How does a binder grip a site made of an extended strand, a helix and the loops around them? Backbone groups need hydrogen-bond partners, hydrophobic side chains need cover, and charges need water or an opposite charge. Our target is an S4 domain protein from Bacillota, and our binder is a nanobody. Every structure and outcome here is computed, and none comes from measurement.

The target: MKIETIAIETETIQLDHFLKWAGILPSGGAVKPLIEAGRIRHNGEAETARRRKLSDGDIIEIEGLGAWKVACRKD

The starting nanobody: QLQLVESGGGLVQAGGSLRLSCTASGSARHMGWFRQGPGKEREFVASIRWSDGETYYVDSVKGRFTISRDNAKNTLYLQMNSLKSEDTAVYYCAALSSSGYYSKMHWGKGTRVTVSS

This is the structural model for those sequences.
């Protein structure tokens, strides 16, 4: 499985903001339906909170789209 | 390396408008605006995907702010209307560039927006 690293220069970022900022979703795509359908995994576990704060090293997988690694600024 | 230069910040009364600009020295896959209010962490505000122009806004600015671009000038804009005191922040232009399996984030130096009541 190919994993793209997305560098985020903040300490954390909310899941929905990450997905939109990184340009991962198809045009017009929304996060809430994906969560409700159980299609998002966070570090291997089903993710149910669209406002989940992500931190450095977190892996987000979306069924049918791919996987991405979050690289946040550490202090 | 990709450089971002913001302008357009200033002092404005609540209910007023400002337009921010950001000129990029090169191409990016995605650009947007973040802001850092007094005593707060830098937070995402709005983004635009460069390939198709798709925009996204956080709820707190939706309907008041408009992000746009001029591809020929590699310039990003943020039109801010109906400004509130809570919009007071340093606004940072940001860009996401890609190289293989790694996407790097770039920041401008920031432009200050102060909304007085």
């Amino acid at each position: 499985m190919k994993i793209e690293t997305i560098a985020i220069e903040t300490e954390t970022i909310q899941l929905d903001h990450f997905l939109k900022w990184a340009g991962i979703l198809p045009s017009g795509g929304a996060v809430k339906p994906l969560i409700e359908a159980g299609r998002i995994r966070h570090n291997g576990e089903a993710e149910t909170a669209r406002r989940r704060k992500l931190s450095d090293g977190d892996i987000i997988e979306i069924e049918g789209l791919g996987a991405w690694k979050v690289a946040c600024r550490k202090d | 390396q990709l450089q971002l230069v913001e302008s357009g910040g200033g002092l404005v009364q609540a209910g007023g408008s400002l337009r921010l600009s950001c000129t990029a020295s090169g191409s990016a896959r995605h650009m947007g605006w973040f802001r850092q209010g007094p005593g707060k962490e830098r937070e995402f505000v709005a983004s635009i995907r460069w390939s198709d122009g798709e925009t996204y806004y956080v709820d707190s600015v939706k309907g008041r702010f408009t992000i746009s671009r001029d591809n020929a000038k590699n310039t990003l804009y943020l039109q801010m209307n109906s400004l509130k005191s809570e919009d007071t922040a340093v606004y940072y232009c940001a860009a996401l560039s890609s190289s293989g399996y790694y996407s790097k984030m770039h920041w401008g130096k920031g432009t200050r927006v102060t909304v007085s009541s």

Numbering runs sequentially along each chain, with no antibody scheme. Each substitution is made in the best nanobody so far, which we call the reference.

We begin with lysine 104 to arginine. The start has no reliable pose, so the lysine's contacts are unknown. Does this leave binding unchanged? Yes, predicted binding is about the same, and we keep lysine. Arg104 finds no steady partner, so exchanging one positive charge for another probably matters little.

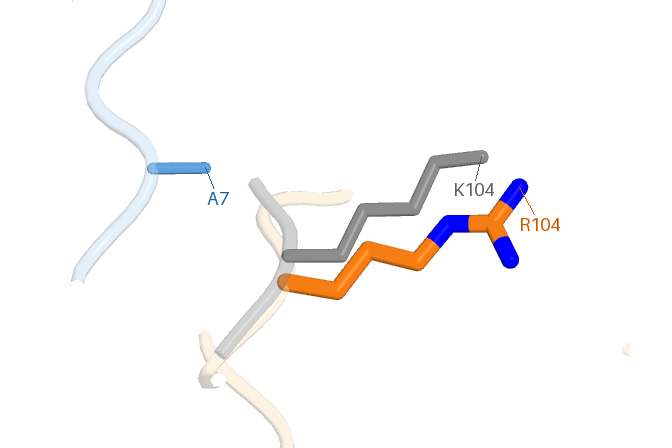
Lysine 104 to arginine near target Ala7, with the old side chain gray, the new one orange and target residues blue. In every panel, a dashed line is a polar contact in that particular model; the description keeps to bonds found in a majority of the models.

Next comes serine 47 to isoleucine, again with no known contacts. What do you expect for complex formation? It is predicted to be disfavoured, so serine stays. This design also lacks a reliable pose, leaving no contacts to explain why.

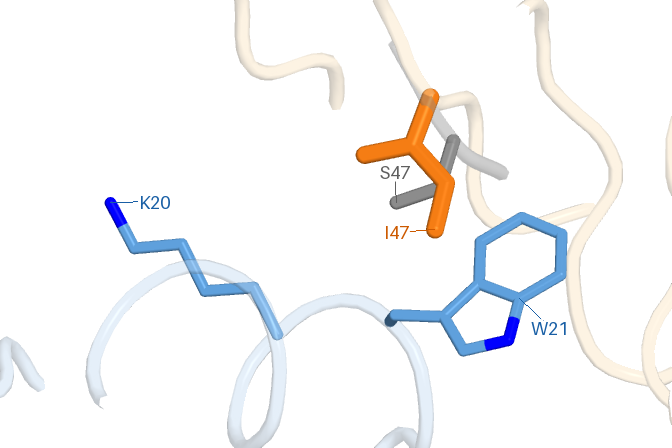
Serine 47 to isoleucine, with target Lys20 and Trp21.

Take methionine 105 to threonine, the methionine's partners being equally unknown. A colleague expects poorer binding; do you agree? In fact, predicted binding is far stronger, and this becomes the reference. Thr105 pairs backbone to backbone with target Ala7, makes another hydrogen bond to that backbone and one to Trp21, and packs against Ile8 and Trp21. Its compact combination of hydroxyl and methyl probably suits a spot that is both polar and greasy.

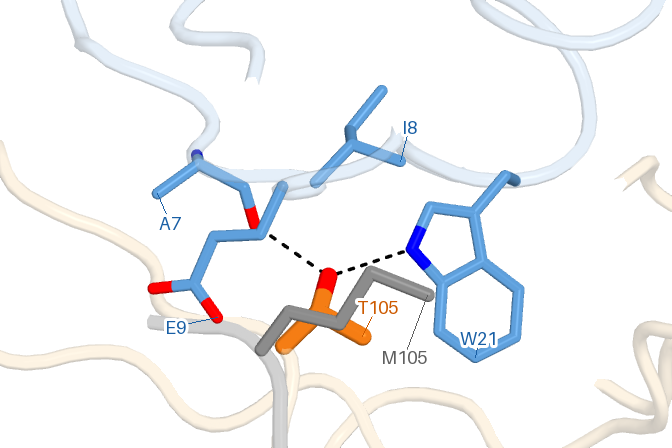
Methionine 105 to threonine, with target Ala7, Ile8, Glu9 and Trp21.

Is threonine 105 to serine, at that same contact with target Ala7, Ile8 and Trp21, an improvement? No, it is a predicted step backward. Ser105 keeps the hydrogen bonds but loses the packing, and a new contact between binder Trp107 and target Glu9 does not compensate. Threonine's methyl group appears to matter, and we retain it.

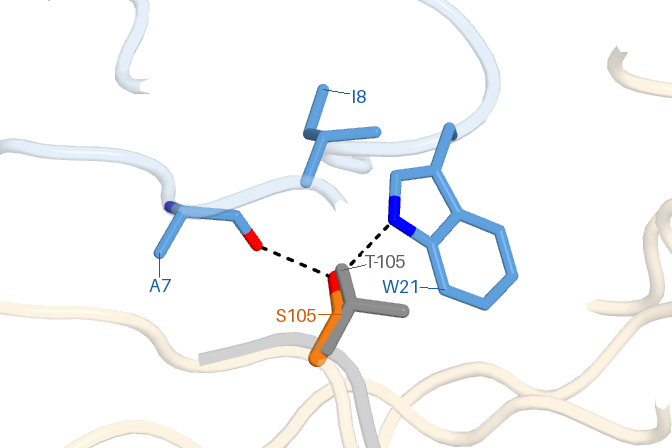
Threonine 105 to serine, with target Ala7, Ile8 and Trp21.

Binder Tyr56 rests against target His17 and Lys20. Does tyrosine 56 to methionine leave binding unchanged? Yes, roughly, in the prediction, so tyrosine stays. Met56 lies against target Lys20 and Leu25. Other binder residues gain contacts with target Lys20 and Ser27, while binder Phe34 loses packing and Asp59 loses its salt bridge to target Arg51. Gains and losses may cancel.

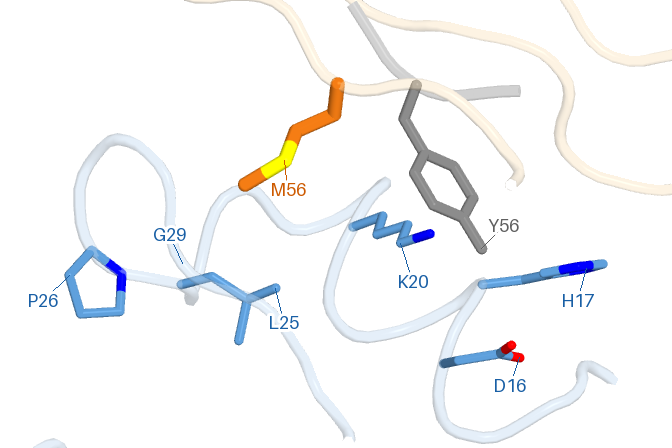
Tyrosine 56 to methionine, with target His17, Lys20 and Leu25.

Binder Tyr101 touches target Lys2 and Glu4 and pairs with the backbone of Thr5. What will tyrosine 101 to leucine do to complex formation? It is predicted to have little effect, and the reference stands. Leu101 keeps all these contacts, suggesting that the aromatic ring is dispensable.

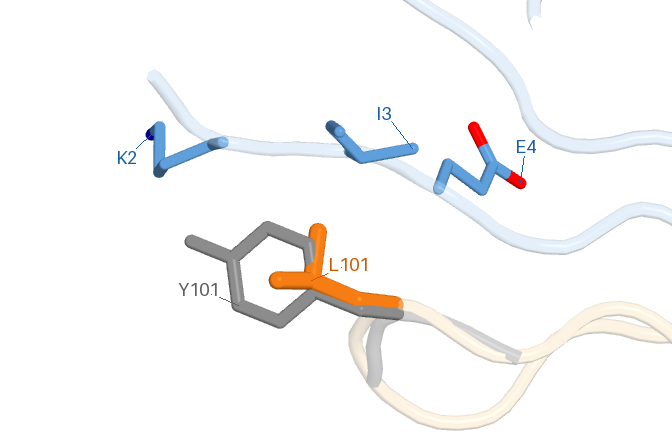
Tyrosine 101 to leucine, with target Lys2, Ile3 and Glu4.

Consider serine 103 to tryptophan. The serine hydrogen-bonds to target Glu4, pairs with the backbone of Thr5 and Ala7, and touches Ile6. Will binding suffer, as my colleague thinks? Yes, it is predicted to weaken, so serine stays. Trp103 preserves the pairing and packing but loses the bond to target Glu4, which also loses its salt bridge with binder Arg29. The bulky ring probably disrupts a small polar network.

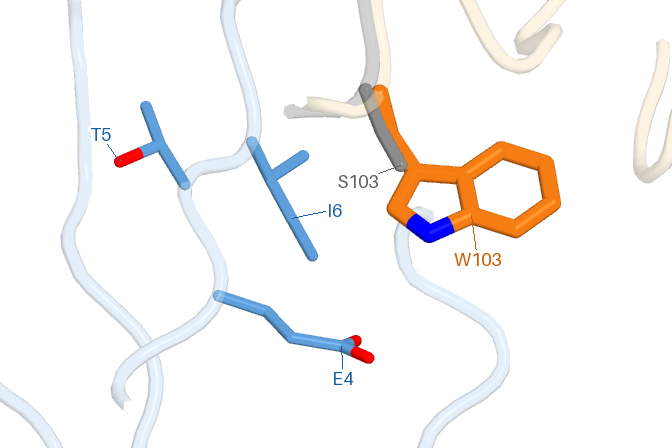
Serine 103 to tryptophan, with target Glu4, Thr5 and Ile6.

Binder Arg49 hydrogen-bonds to the backbone of target Leu25. Is arginine 49 to valine an improvement? No, it is predicted to be on par, and we keep arginine. Val49 only grazes target Gly23. The lost bond may be worth little, or be offset by new contacts from binder His30 and Phe44.

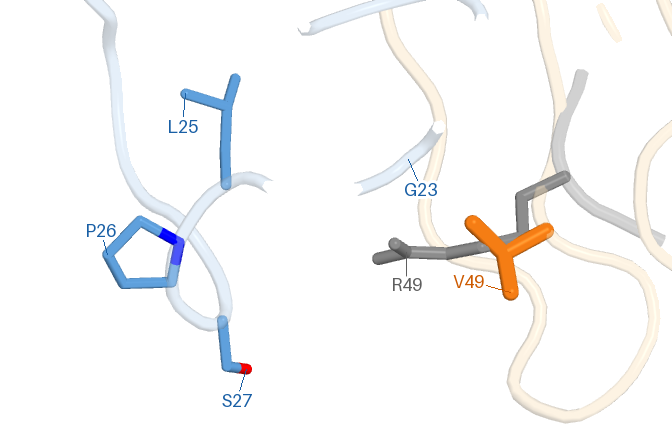
Arginine 49 to valine, with target Gly23 and Leu25.

Binder His30 hydrogen-bonds to the backbone of target Lys20 and lies against Trp21 and Gly23. Does histidine 30 to phenylalanine leave binding unchanged? No, predicted binding goes down, and the reference holds. Of those target residues, Phe30 touches only Gly23. Its ring cannot supply the hydrogen bond, which, with the lost packing, likely explains the cost.

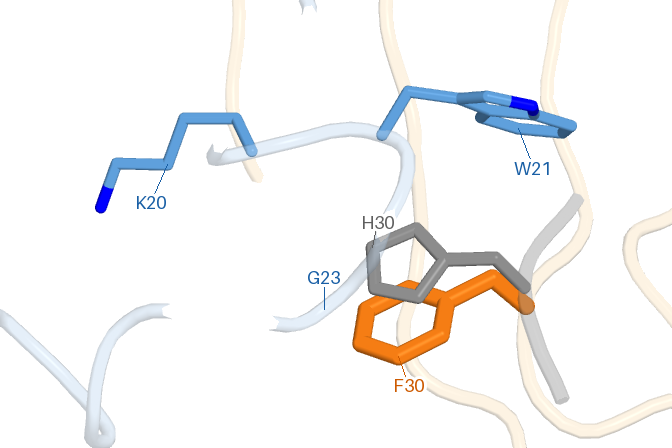
Histidine 30 to phenylalanine, with target Lys20, Trp21 and Gly23.

Return to binder Ser103, the partner of target Glu4 and its strand. How will serine 103 to methionine affect complex formation? The prediction is unfavourable, so serine remains. Like tryptophan, Met103 keeps the backbone pairing, while target Glu4 loses both the hydrogen bond and the salt bridge. A flexible chain apparently cannot replace the small hydroxyl group either.

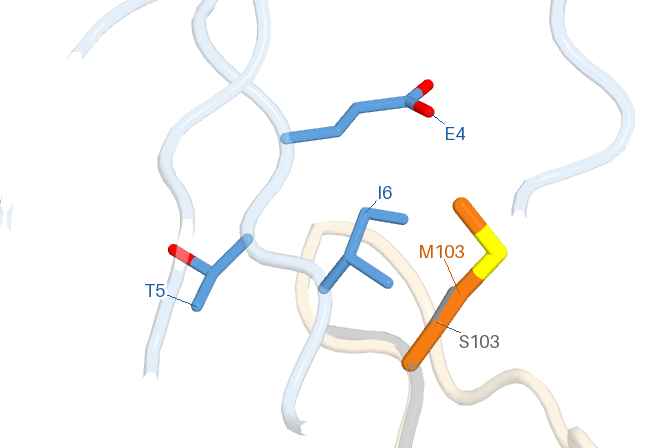
Serine 103 to methionine, with target Glu4, Thr5 and Ile6.

Serine 47 to isoleucine comes up again, now in a reference where the serine sits against target Trp21. Is my colleague justified in expecting poorer binding? Yes, computed binding is weaker, and we keep serine. Ile47 still touches that tryptophan, while hydrogen bonds elsewhere rearrange. Crowding by the branched side chain is plausible, though the contacts do not settle it.

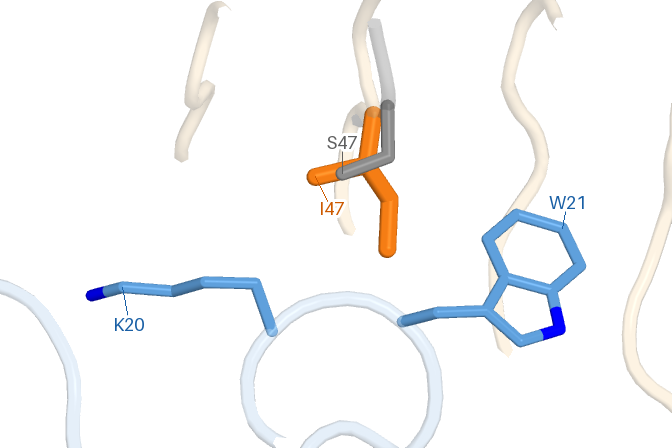
Serine 47 to isoleucine, with target Lys20 and Trp21.

Binder Glu54 touches target Ser27 and hydrogen-bonds to the backbone of Gly28. Is glutamate 54 to histidine an improvement? No, it is a large predicted step backward, and glutamate stays. The design has no dependable pose to inspect. A carboxylate accepts hydrogen bonds well from backbone amides, so glutamate may anchor this loop in a way histidine cannot.

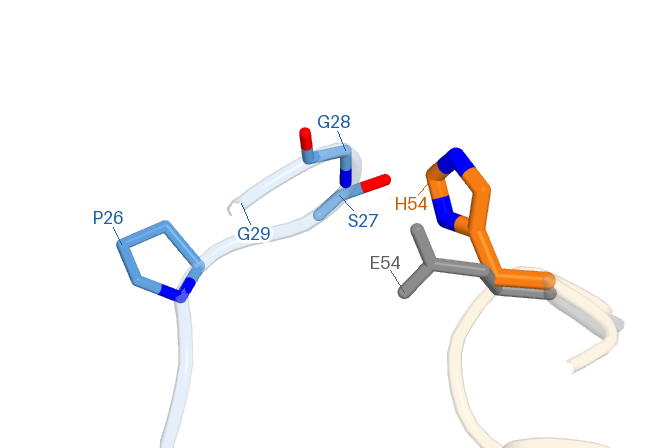
Glutamate 54 to histidine, laid onto the reference's pose, with target Pro26, Ser27, Gly28 and Gly29.

Back at binder Tyr56, against target His17 and Lys20, does tyrosine 56 to tryptophan leave binding unchanged? No, predicted binding goes up, giving a new reference. Trp56 packs against target Lys20, as binder Phe44 now does, and binder His30 and Ser47 gain hydrogen bonds to the target helix's backbone. The broader ring may seat the nanobody better than tyrosine or methionine does, though its own contacts do not explain the gain.

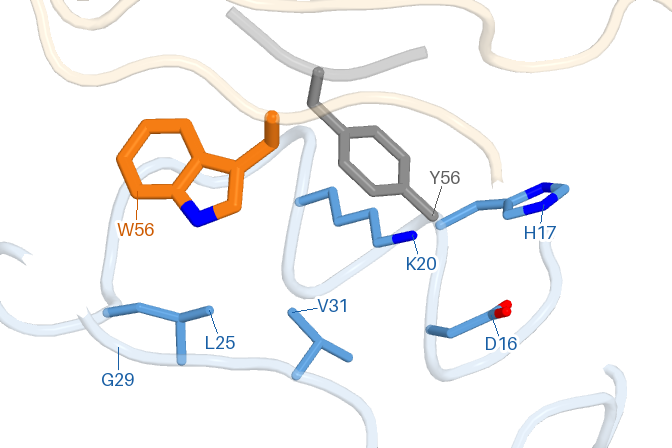
Tyrosine 56 to tryptophan, with target His17, Lys20, Leu25 and Gly29.

In this reference, binder Tyr101 touches target Lys2 and pairs with Thr5. What does tyrosine 101 to leucine do to complex formation now? Again it is predicted to make little difference, and tyrosine stays. Leu101 keeps both contacts and adds packing against target Glu4. The backbone pairing probably counts for more than the choice between these side chains.

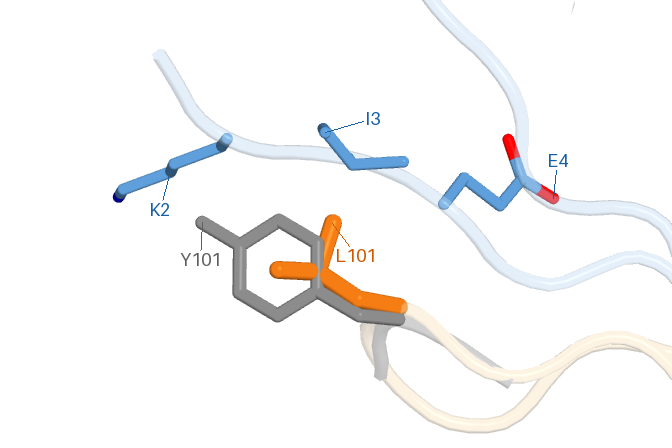
Tyrosine 101 to leucine, with target Lys2, Ile3 and Glu4.

Now take histidine 30 to threonine. The histidine bonds to the backbone of target Lys20 and Trp21 and touches Trp21 and Gly23. My colleague expects poorer binding; what is your opinion? Predicted binding is stronger, and this becomes the reference. Thr30 keeps the bond and the packing at target Trp21. Binder Trp56 gains a bond to the backbone of target Gly29, and binder Asp59 switches its salt bridge from target Lys20 to Arg51. Threonine can hydrogen-bond where phenylalanine cannot, and its small size may let neighbours settle.

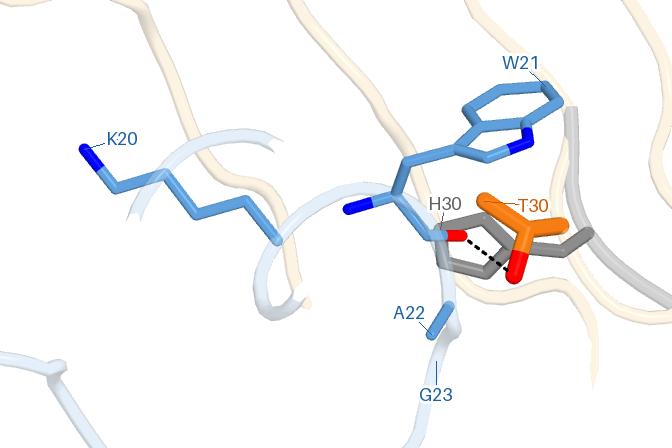
Histidine 30 to threonine, with target Lys20, Trp21, Ala22 and Gly23.

Binder Tyr102 lies against target Thr5 and Ala7. Is tyrosine 102 to methionine an improvement? No, it is predicted to be on par, so we keep tyrosine. Met102 touches only target Thr5, and a new hydrogen bond from binder Trp107 to target Glu9 may offset the lost packing.

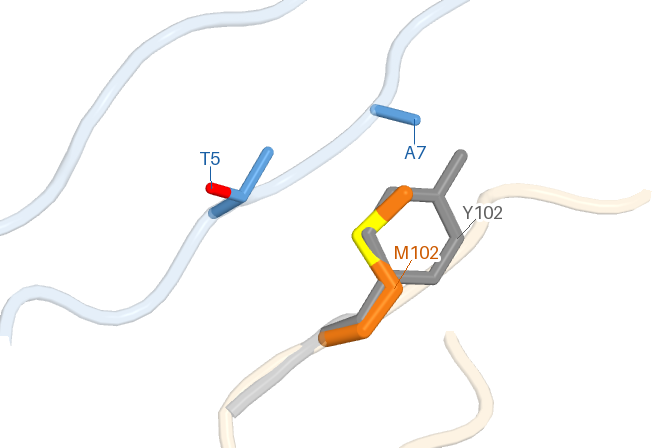
Tyrosine 102 to methionine, with target Thr5 and Ala7.

The best design therefore carries methionine 105 to threonine, tyrosine 56 to tryptophan and histidine 30 to threonine. It ranks far above the start, with a confidently predicted interface.

Its sequence: QLQLVESGGGLVQAGGSLRLSCTASGSARTMGWFRQGPGKEREFVASIRWSDGETWYVDSVKGRFTISRDNAKNTLYLQMNSLKSEDTAVYYCAALSSSGYYSKTHWGKGTRVTVSS

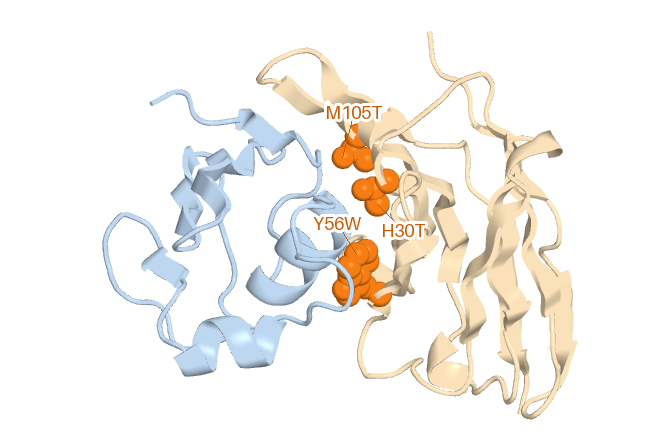
The final complex, with the target pale blue, the binder pale orange and side chains that differ from the start as orange spheres.

What, then, does this target want? The predictions favour backbone pairing between binder positions 101, 103 and 105 and the target strand at Thr5 and Ala7. Along that stretch they prefer a small serine at 103, bonding to target Glu4, and threonine at 105, offering both hydrogen bonds and packing. Around the target helix's Lys20 and Trp21, they favour a small polar threonine at binder position 30, serine at 47 and a broad tryptophan at 56. Glutamate at 54 suits the target loop at Ser27 and Gly28.

Binder positions 49, 101, 102 and 104 tolerate the substitutions tried. The predictions argue against bulk at 47 or 103, phenylalanine at 30, serine or methionine at 105, and histidine at 54.